Shaping a helical minibinder against a SUI1 homolog

A phenylalanine sits on a loop near the start of protein translation factor SUI1 homolog, just after a proline, its oily ring set in an otherwise rather acidic stretch. That protein is our target, and the binder is an 89-residue design with three helices. All structures and outcomes here are computed predictions, not laboratory measurements.

The target sequence: MSDLDIQIPTAFDPFAEANAGEAGAAAGSKDYVHVRIQQRNGRKSLTTVQGLKKEFSYSKILKDLKKEFCCNGTVVQDPELGQVIQLQGDQRKNVSNFLVQAGIVKKEHIKIHGF

The starting binder: GNEGRRRGRAILRRLERVLRETDRKSRRSRRPENEQDFRDLRADARRARRDARRWLREHAGRDPGYDERAIRAMTYTVITLERELMWLN

A model of the two together, with the target as the first chain:
């Protein structure tokens, strides 16, 4: 057995817990919304929101978030991730509370990463 | 397998494009106050490229579940770098 087979590079997989938990969930296991923080060395952070149902208007949600929290943001269409909302700053708590209060996602269906 | 390696190489091409465009914009910039931002973006993109190359060499194609998680993680890094490049002048 090689030592390389034991080494699991956690730096490559910030989504490991979210995917594992989703695999064990009951019906609607793909309903989780993932809220993540991305922080570059000594620079401003970004919050990403991924997994909102396609029936929602991401542009309208982004508009409301920008107005509510006075932050910059964009919707990204990515071949791997689909639609992702990106917000300037650490908006994890703000966006999670907003999504629950607006009835867009249930509190138990949000995964917040990176504390 | 082959699908994970293909997706990983696509990520690598995006990172290489980020590096080329960062150098191009840095040379054309008229704003000395942005010079450190260009250096930081270049350093972050080089680090991401190094990590993607290592993953392709050591991990890609061995486990489809790990491939999917790794590709997703690297993609979050790429879209962050691409957006910062877009806004930096």
């Amino acid at each position: 057995m090689s030592d390389l087979d034991i080494q699991i590079p956690t730096a490559f997989d910030p989504f490991a817990e979210a995917n594992a938990g989703e695999a064990g969930a009951a019906a609607g296991s793909k309903d989780y919304v993932h809220v993540r923080i991305q922080q570059r060395n000594g620079r401003k952070s970004l919050t990403t929101v991924q997994g909102l149902k396609k029936e929602f208007s991401y542009s309208k949600i982004l508009k409301d978030l920008k107005k509510e929290f006075c932050c910059n943001g964009t919707v990204v269409q990515d071949p791997e991730l689909g639609q992702v909302i990106q917000l300037q700053g650490d908006q994890r708590k703000n966006v999670s509370n907003f999504l629950v209060q607006a009835g867009i996602v249930k509190k138990e269906h949000i995964k917040i990463h990176g504390f | 397998g082959n699908e994970g390696r293909r997706r990983g190489r696509a990520i690598l091409r995006r990172l290489e494009r980020v590096l080329r465009e960062t150098d191009r914009k840095s040379r054309r910039s008229r704003r000395p106050e942005n010079e450190q931002d260009f250096r930081d973006l270049r350093a972050d993109a080089r680090r991401a490229r190094r990590d993607a190359r290592r993953w392709l060499r050591e991990h890609a194609g061995r486990d489809p579940g790990y491939d999917e998680r790794a590709i997703r993680a690297m993609t979050y890094t790429v879209i962050t770098l691409e957006r910062e490049l877009m806004w930096l002048n």

Each mutant is made from the best design so far, the incumbent, and compared with it. Mutations are always in the binder, and they carry forward only when the mutant takes the incumbent's place.

The first mutant combines Arg72 to Leu with Thr75 to Arg, and is predicted to bind more weakly than the starting design. Both original residues lie on helix 3 against the target's Leu81, and Thr75 also touches its Glu80. The mutant has no reliable placement on the target. Disturbed packing around Leu81 is plausible, but either mutation could be responsible.

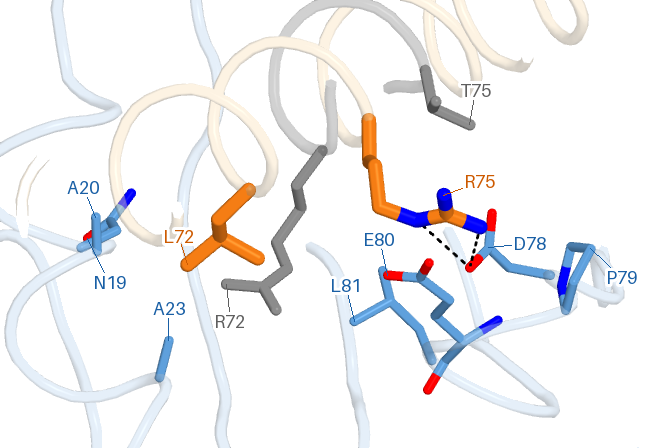
Arg72 to Leu and Thr75 to Arg near target Glu80 and Leu81, with old side chains gray, new ones orange and target residues blue. Here and below, any dashes link polar atoms that lie close in one sampled model; the text counts only contacts that most of the models share.

For the Asp37 to Tyr mutant, predicted affinity falls. Asp37, on helix 2, forms a salt bridge with the target's Arg43. Where the tyrosine ends up is uncertain, but a neutral ring cannot replace that pairing of charges, which may explain the loss.

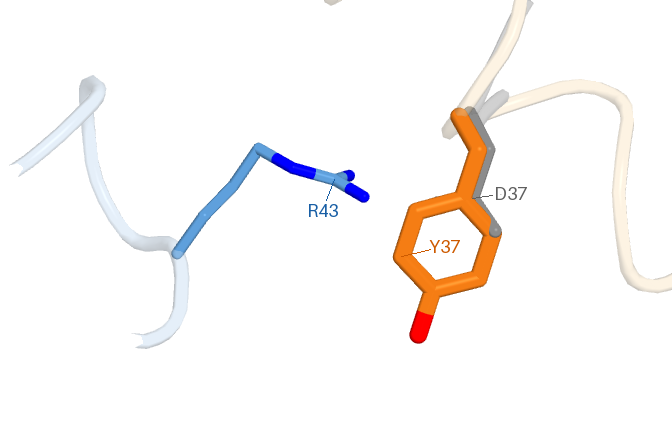
Asp37 to Tyr, laid onto the incumbent's pose beside target Arg43.

With the incumbent as the baseline, Tyr76 to His lowers modelled affinity. Tyr76 reaches from helix 3 to the target's Arg36, Thr48 and Leu81. The mutant finds no convincing fit, perhaps because histidine's smaller ring cannot span those residues.

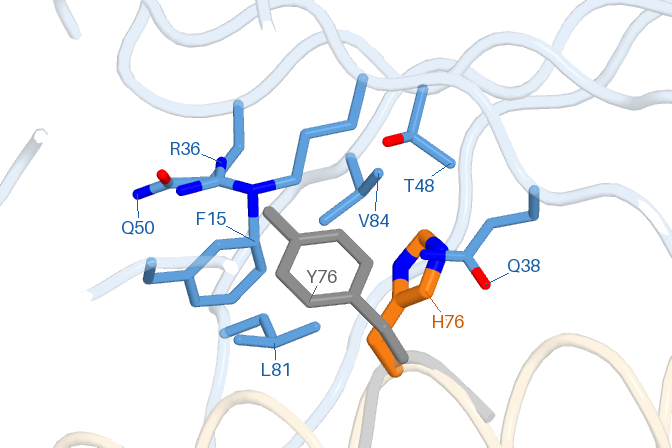
Tyr76 to His, laid onto the incumbent's pose among target Arg36, Thr48 and Leu81.

Next comes Ile71 to His, and this binder is expected to bind more weakly than the incumbent. Ile71, on helix 3, leans against the target's Glu80. Even glutamate has a hydrocarbon stem, which may suit isoleucine better than a polar ring, though the histidine's own contacts are unresolved.

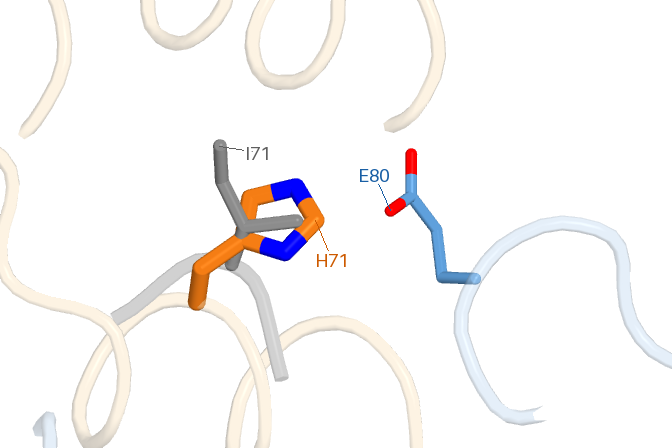
Ile71 to His, laid onto the incumbent's pose next to target Glu80.

For the mutant pairing His59 to Tyr with Arg83 to Thr, computed affinity drops. His59, on helix 2, has no lasting contact with the target. Arg83, on helix 3, rests against target Thr74 and Gln86 and hydrogen-bonds to the latter. With two mutations and no dependable structure, this comparison cannot assign the blame.

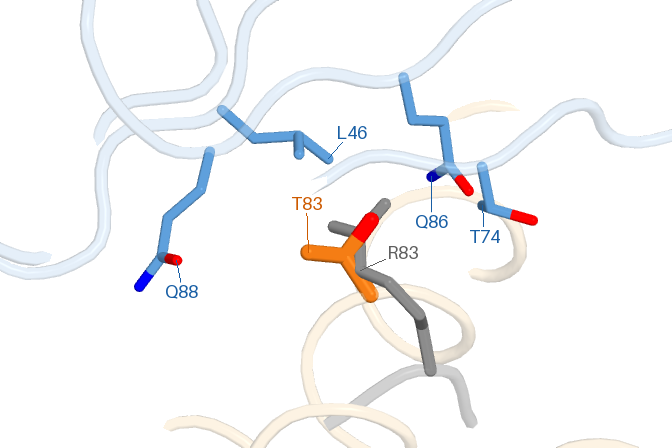
Arg83 to Thr with target Leu46, Thr74, Gln86 and Gln88.

Against the incumbent, Arg7 to Asp reduces predicted affinity. Arg7 links helix 1 to the target's Glu80 through a salt bridge. The mutant's binding geometry is unclear, but reversing the charge probably turns an attraction into a repulsion.

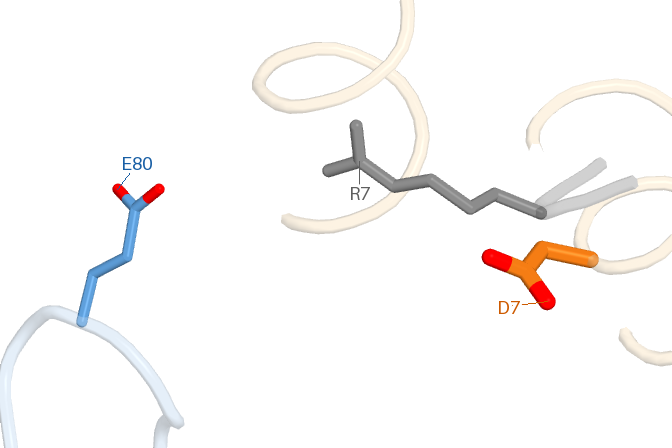
Arg7 to Asp beside target Glu80.

Asp51 to Ile and Ile79 to Ser come together, giving a binder modelled to hold less tightly than the incumbent. Asp51, on helix 2, touches the target's Phe12, while Ile79, on helix 3, meets its Asp78. Neither replacement can be placed with confidence. Serine may offer too little packing surface, but its effect is not separated from its partner's.

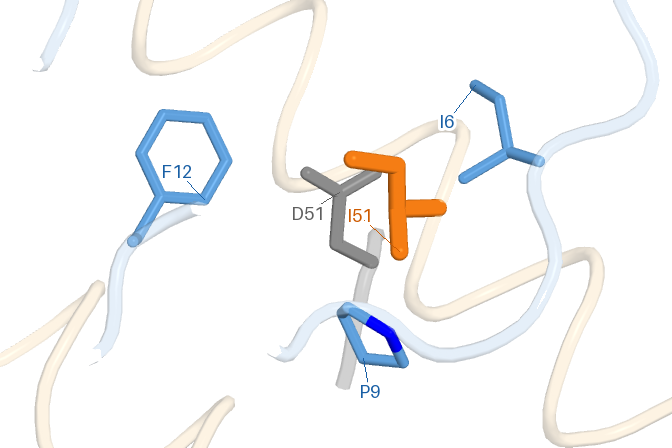
Asp51 to Ile near target Ile6, Pro9 and Phe12.

For the Ile79 to Leu mutant, predicted affinity rises. Leucine sits against the target's Asp78 just as isoleucine does, and the binder's Arg7 gains packing against target Glu80. The contacts explain little, though leucine branches farther from the backbone and generally suits a helix better. This mutant becomes the incumbent.

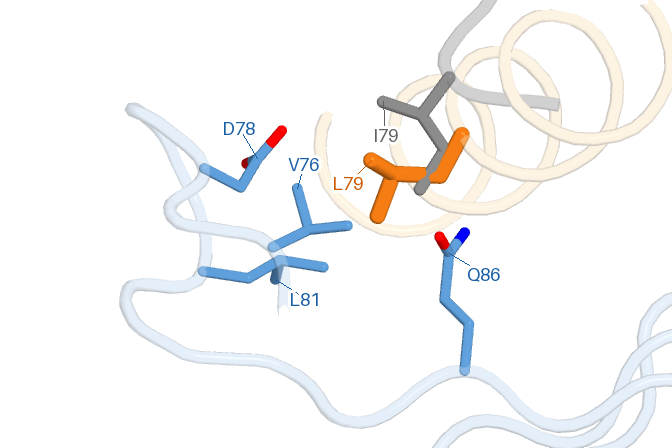
Ile79 to Leu among target Val76, Asp78, Leu81 and Gln86.

From that new baseline, Tyr76 to Gln sharply lowers computed affinity. In the incumbent, Tyr76 hydrogen-bonds to the target's Arg36 and Gln50 while nestling against its Arg36, Gln38, Thr48 and Leu81. No trustworthy complex emerges with glutamine. Since glutamine and histidine can both form hydrogen bonds, the site seems to need tyrosine's particular combination of broad ring and far-reaching hydroxyl.

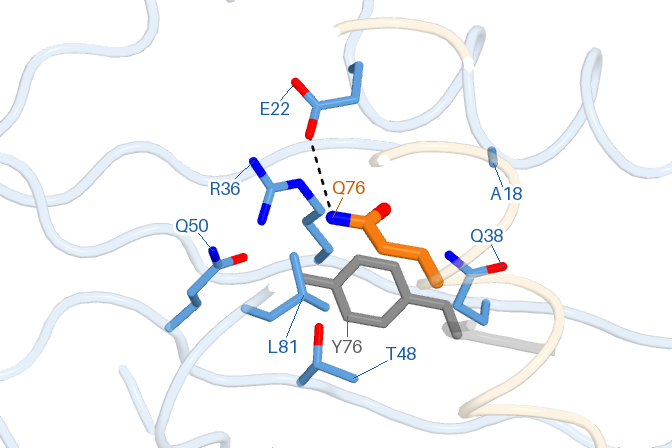
Tyr76 to Gln with target Arg36, Gln38, Thr48, Gln50 and Leu81.

The next mutant carries Asp51 to Met and His59 to Val, and is predicted to bind more strongly than the incumbent. Asp51 only grazes the target's Phe15, whereas methionine lies against both Pro14 and Phe15, the proline and phenylalanine of that early loop. Neither histidine nor valine at binder position 59 keeps a steady contact.

The binder also shifts: its Asp40 gains a backbone hydrogen bond to target Arg40, and its Asp44 and Ala48 meet target Phe12 and Pro14, respectively. It is tempting to credit methionine's hydrophobic contacts, but this mutant isolates neither mutation. Both carry forward.

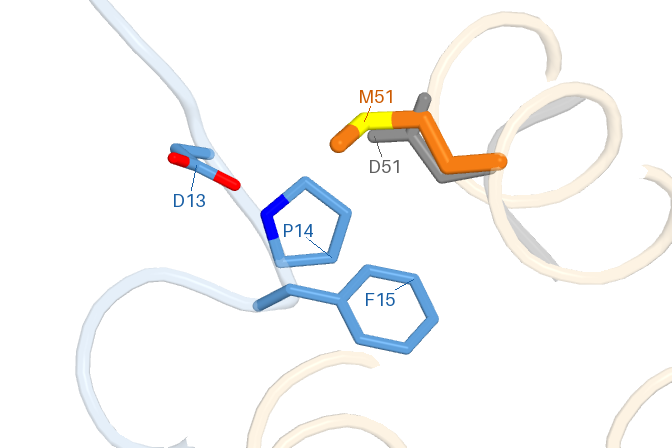
Asp51 to Met near target Asp13, Pro14 and Phe15, with the old binder laid onto the new pose.

For Asp40 to Leu together with Leu79 to Glu, expected affinity falls steeply. Beforehand, Asp40 on helix 2 has its backbone hydrogen bond to target Arg40, and Leu79 touches target Asp78. Afterwards, no clear binding mode remains. One mutation removes an acid near a positive charge and the other adds an acid near a negative one, so either could hurt.

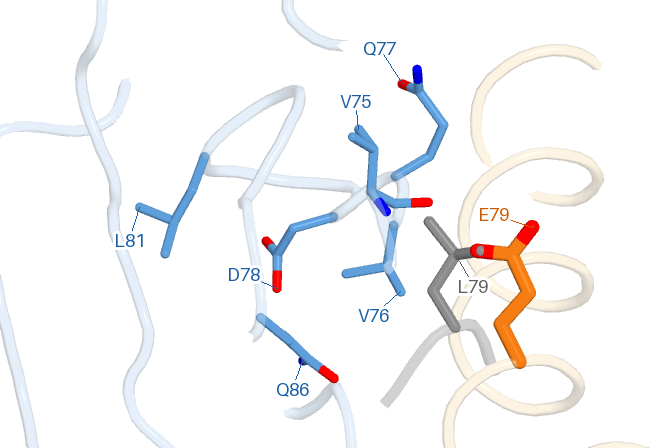
Leu79 to Glu among target Val76, Asp78, Leu81 and Gln86.

Relative to the incumbent, Arg83 to Thr on its own raises predicted affinity. Threonine keeps the hydrogen bond to target Gln86 and trades packing against Thr74 for packing against the target's Leu46 and Gln86. The shorter side chain may let helix 3 settle more snugly onto the strands.

Elsewhere, binder Leu79 moves from target Asp78 to Gln86, and binder Glu84 reaches target Leu46. The binder's Asp40 exchanges its backbone hydrogen bond for a salt bridge with target Arg43, while its Ala48 leaves target Pro14. Thr83 joins the incumbent.

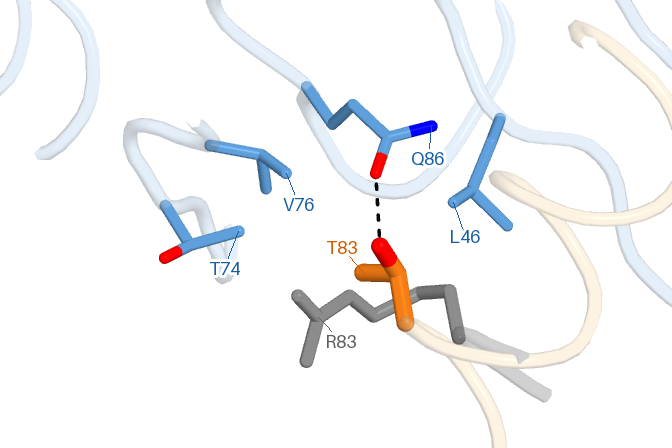
Arg83 to Thr with target Leu46, Thr74, Val76 and Gln86.

Val59 to Tyr follows, and this binder is modelled to bind far more weakly than the incumbent. By now Val59 rests on the target's Ile6. The tyrosine mutant cannot be positioned reliably, and its ring may be too bulky for the spot. That also casts suspicion on Tyr59 in the earlier pairing with Thr83, although the surrounding design differs.

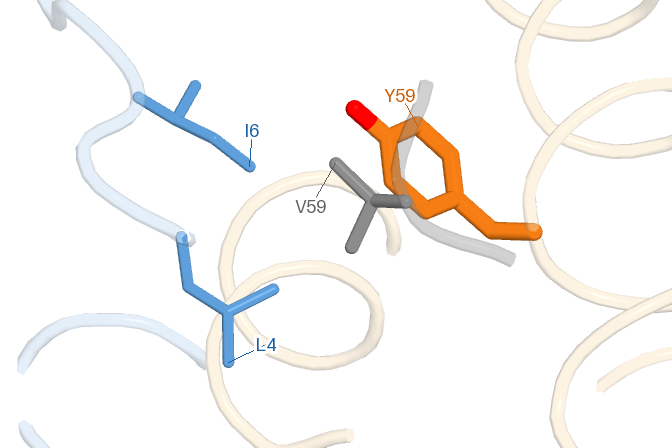
Val59 to Tyr, laid onto the incumbent's pose near target Leu4 and Ile6.

For the Met51 to Asp mutant, computed affinity stays about level. Aspartate touches the target's Pro14 and Phe15 as methionine does. Binder Trp87 gains a contact with target Gln86, and binder Arg69 loses its packing against target Ala18. Methionine therefore looks dispensable here, suggesting that Val59 matters more in their joint gain. The incumbent stays, with Met51.

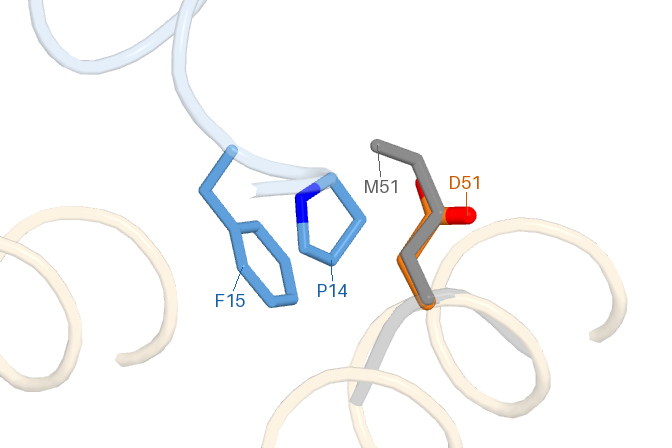
Met51 to Asp beside target Pro14 and Phe15, with the old binder laid onto the new pose.

Combining Met51 to Asp with Glu58 to Gln keeps predicted affinity near the incumbent's baseline. This time aspartate merely brushes the target's Phe12, and position 58, on helix 2, has no persistent contact with either side chain. The binder's Arg69 and Trp87 lose packing against target Ala18 and Thr74, respectively, at little apparent cost. Neither mutation is kept.

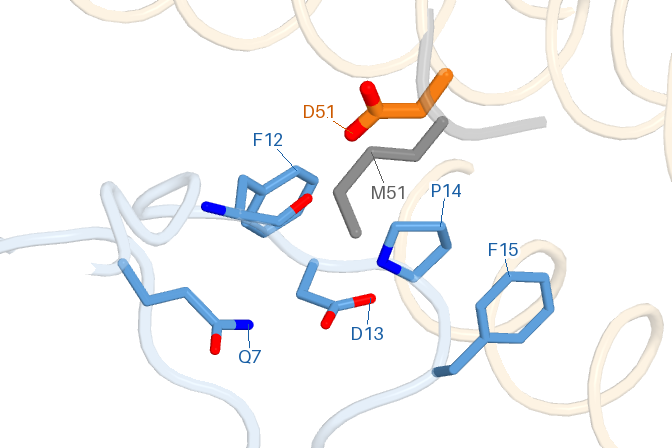
Met51 to Asp near target Phe12, Pro14 and Phe15.

Asp44 to Glu gives a binder expected to bind far more weakly than the incumbent. Asp44, on helix 2, lies against the target's Arg40 and forms a salt bridge with it. Glutamate keeps the charge and adds just one methylene group, yet the mutant has no well-defined place on the target. The likely lesson is that this pairing depends on length as well as charge.

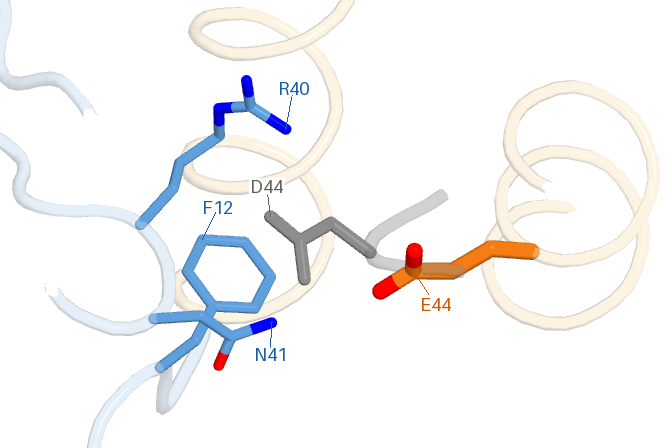
Asp44 to Glu, laid onto the incumbent's pose with target Phe12, Arg40 and Asn41.

The best design overall carries Asp51 to Met, His59 to Val, Ile79 to Leu and Arg83 to Thr. It is predicted to bind far better than the start, with a confidently modelled interface.

Its sequence: GNEGRRRGRAILRRLERVLRETDRKSRRSRRPENEQDFRDLRADARRARRMARRWLREVAGRDPGYDERAIRAMTYTVLTLETELMWLN

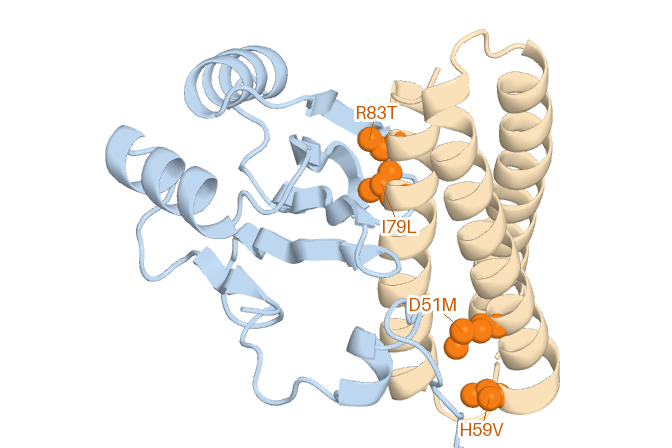
The whole final complex, with the target pale blue, the binder pale orange and side chains that differ from the start as orange spheres.

The predictions favor a binder whose third helix fits closely onto the target's strands. That means tyrosine at 76 to pack and hydrogen-bond around target Arg36, leucine at 79 against target Val76 and Gln86, and a compact threonine at 83 to bond with Gln86. They also favor keeping the binder's Ile71 and Thr75 beside target Glu80, though Thr75 is changed only in a pair.

Toward the target's N-terminus, they favor a small hydrophobic valine at binder position 59, facing target Ile6. The binder's Met51, Trp55, Ala70 and Met74 surround target Phe15, but position 51 accepts aspartate about as well.

Finally, they favor matched charges: binder Arg7 opposite target Glu80, binder Asp37 and Asp40 opposite target Lys44 and Arg43, and the short Asp44 opposite target Arg40. They argue against reversing or removing those charges, lengthening Asp44, placing tyrosine at 59, or putting histidine or glutamine at 76. Serine and glutamate at 79 look risky too, although that evidence comes only from double mutants.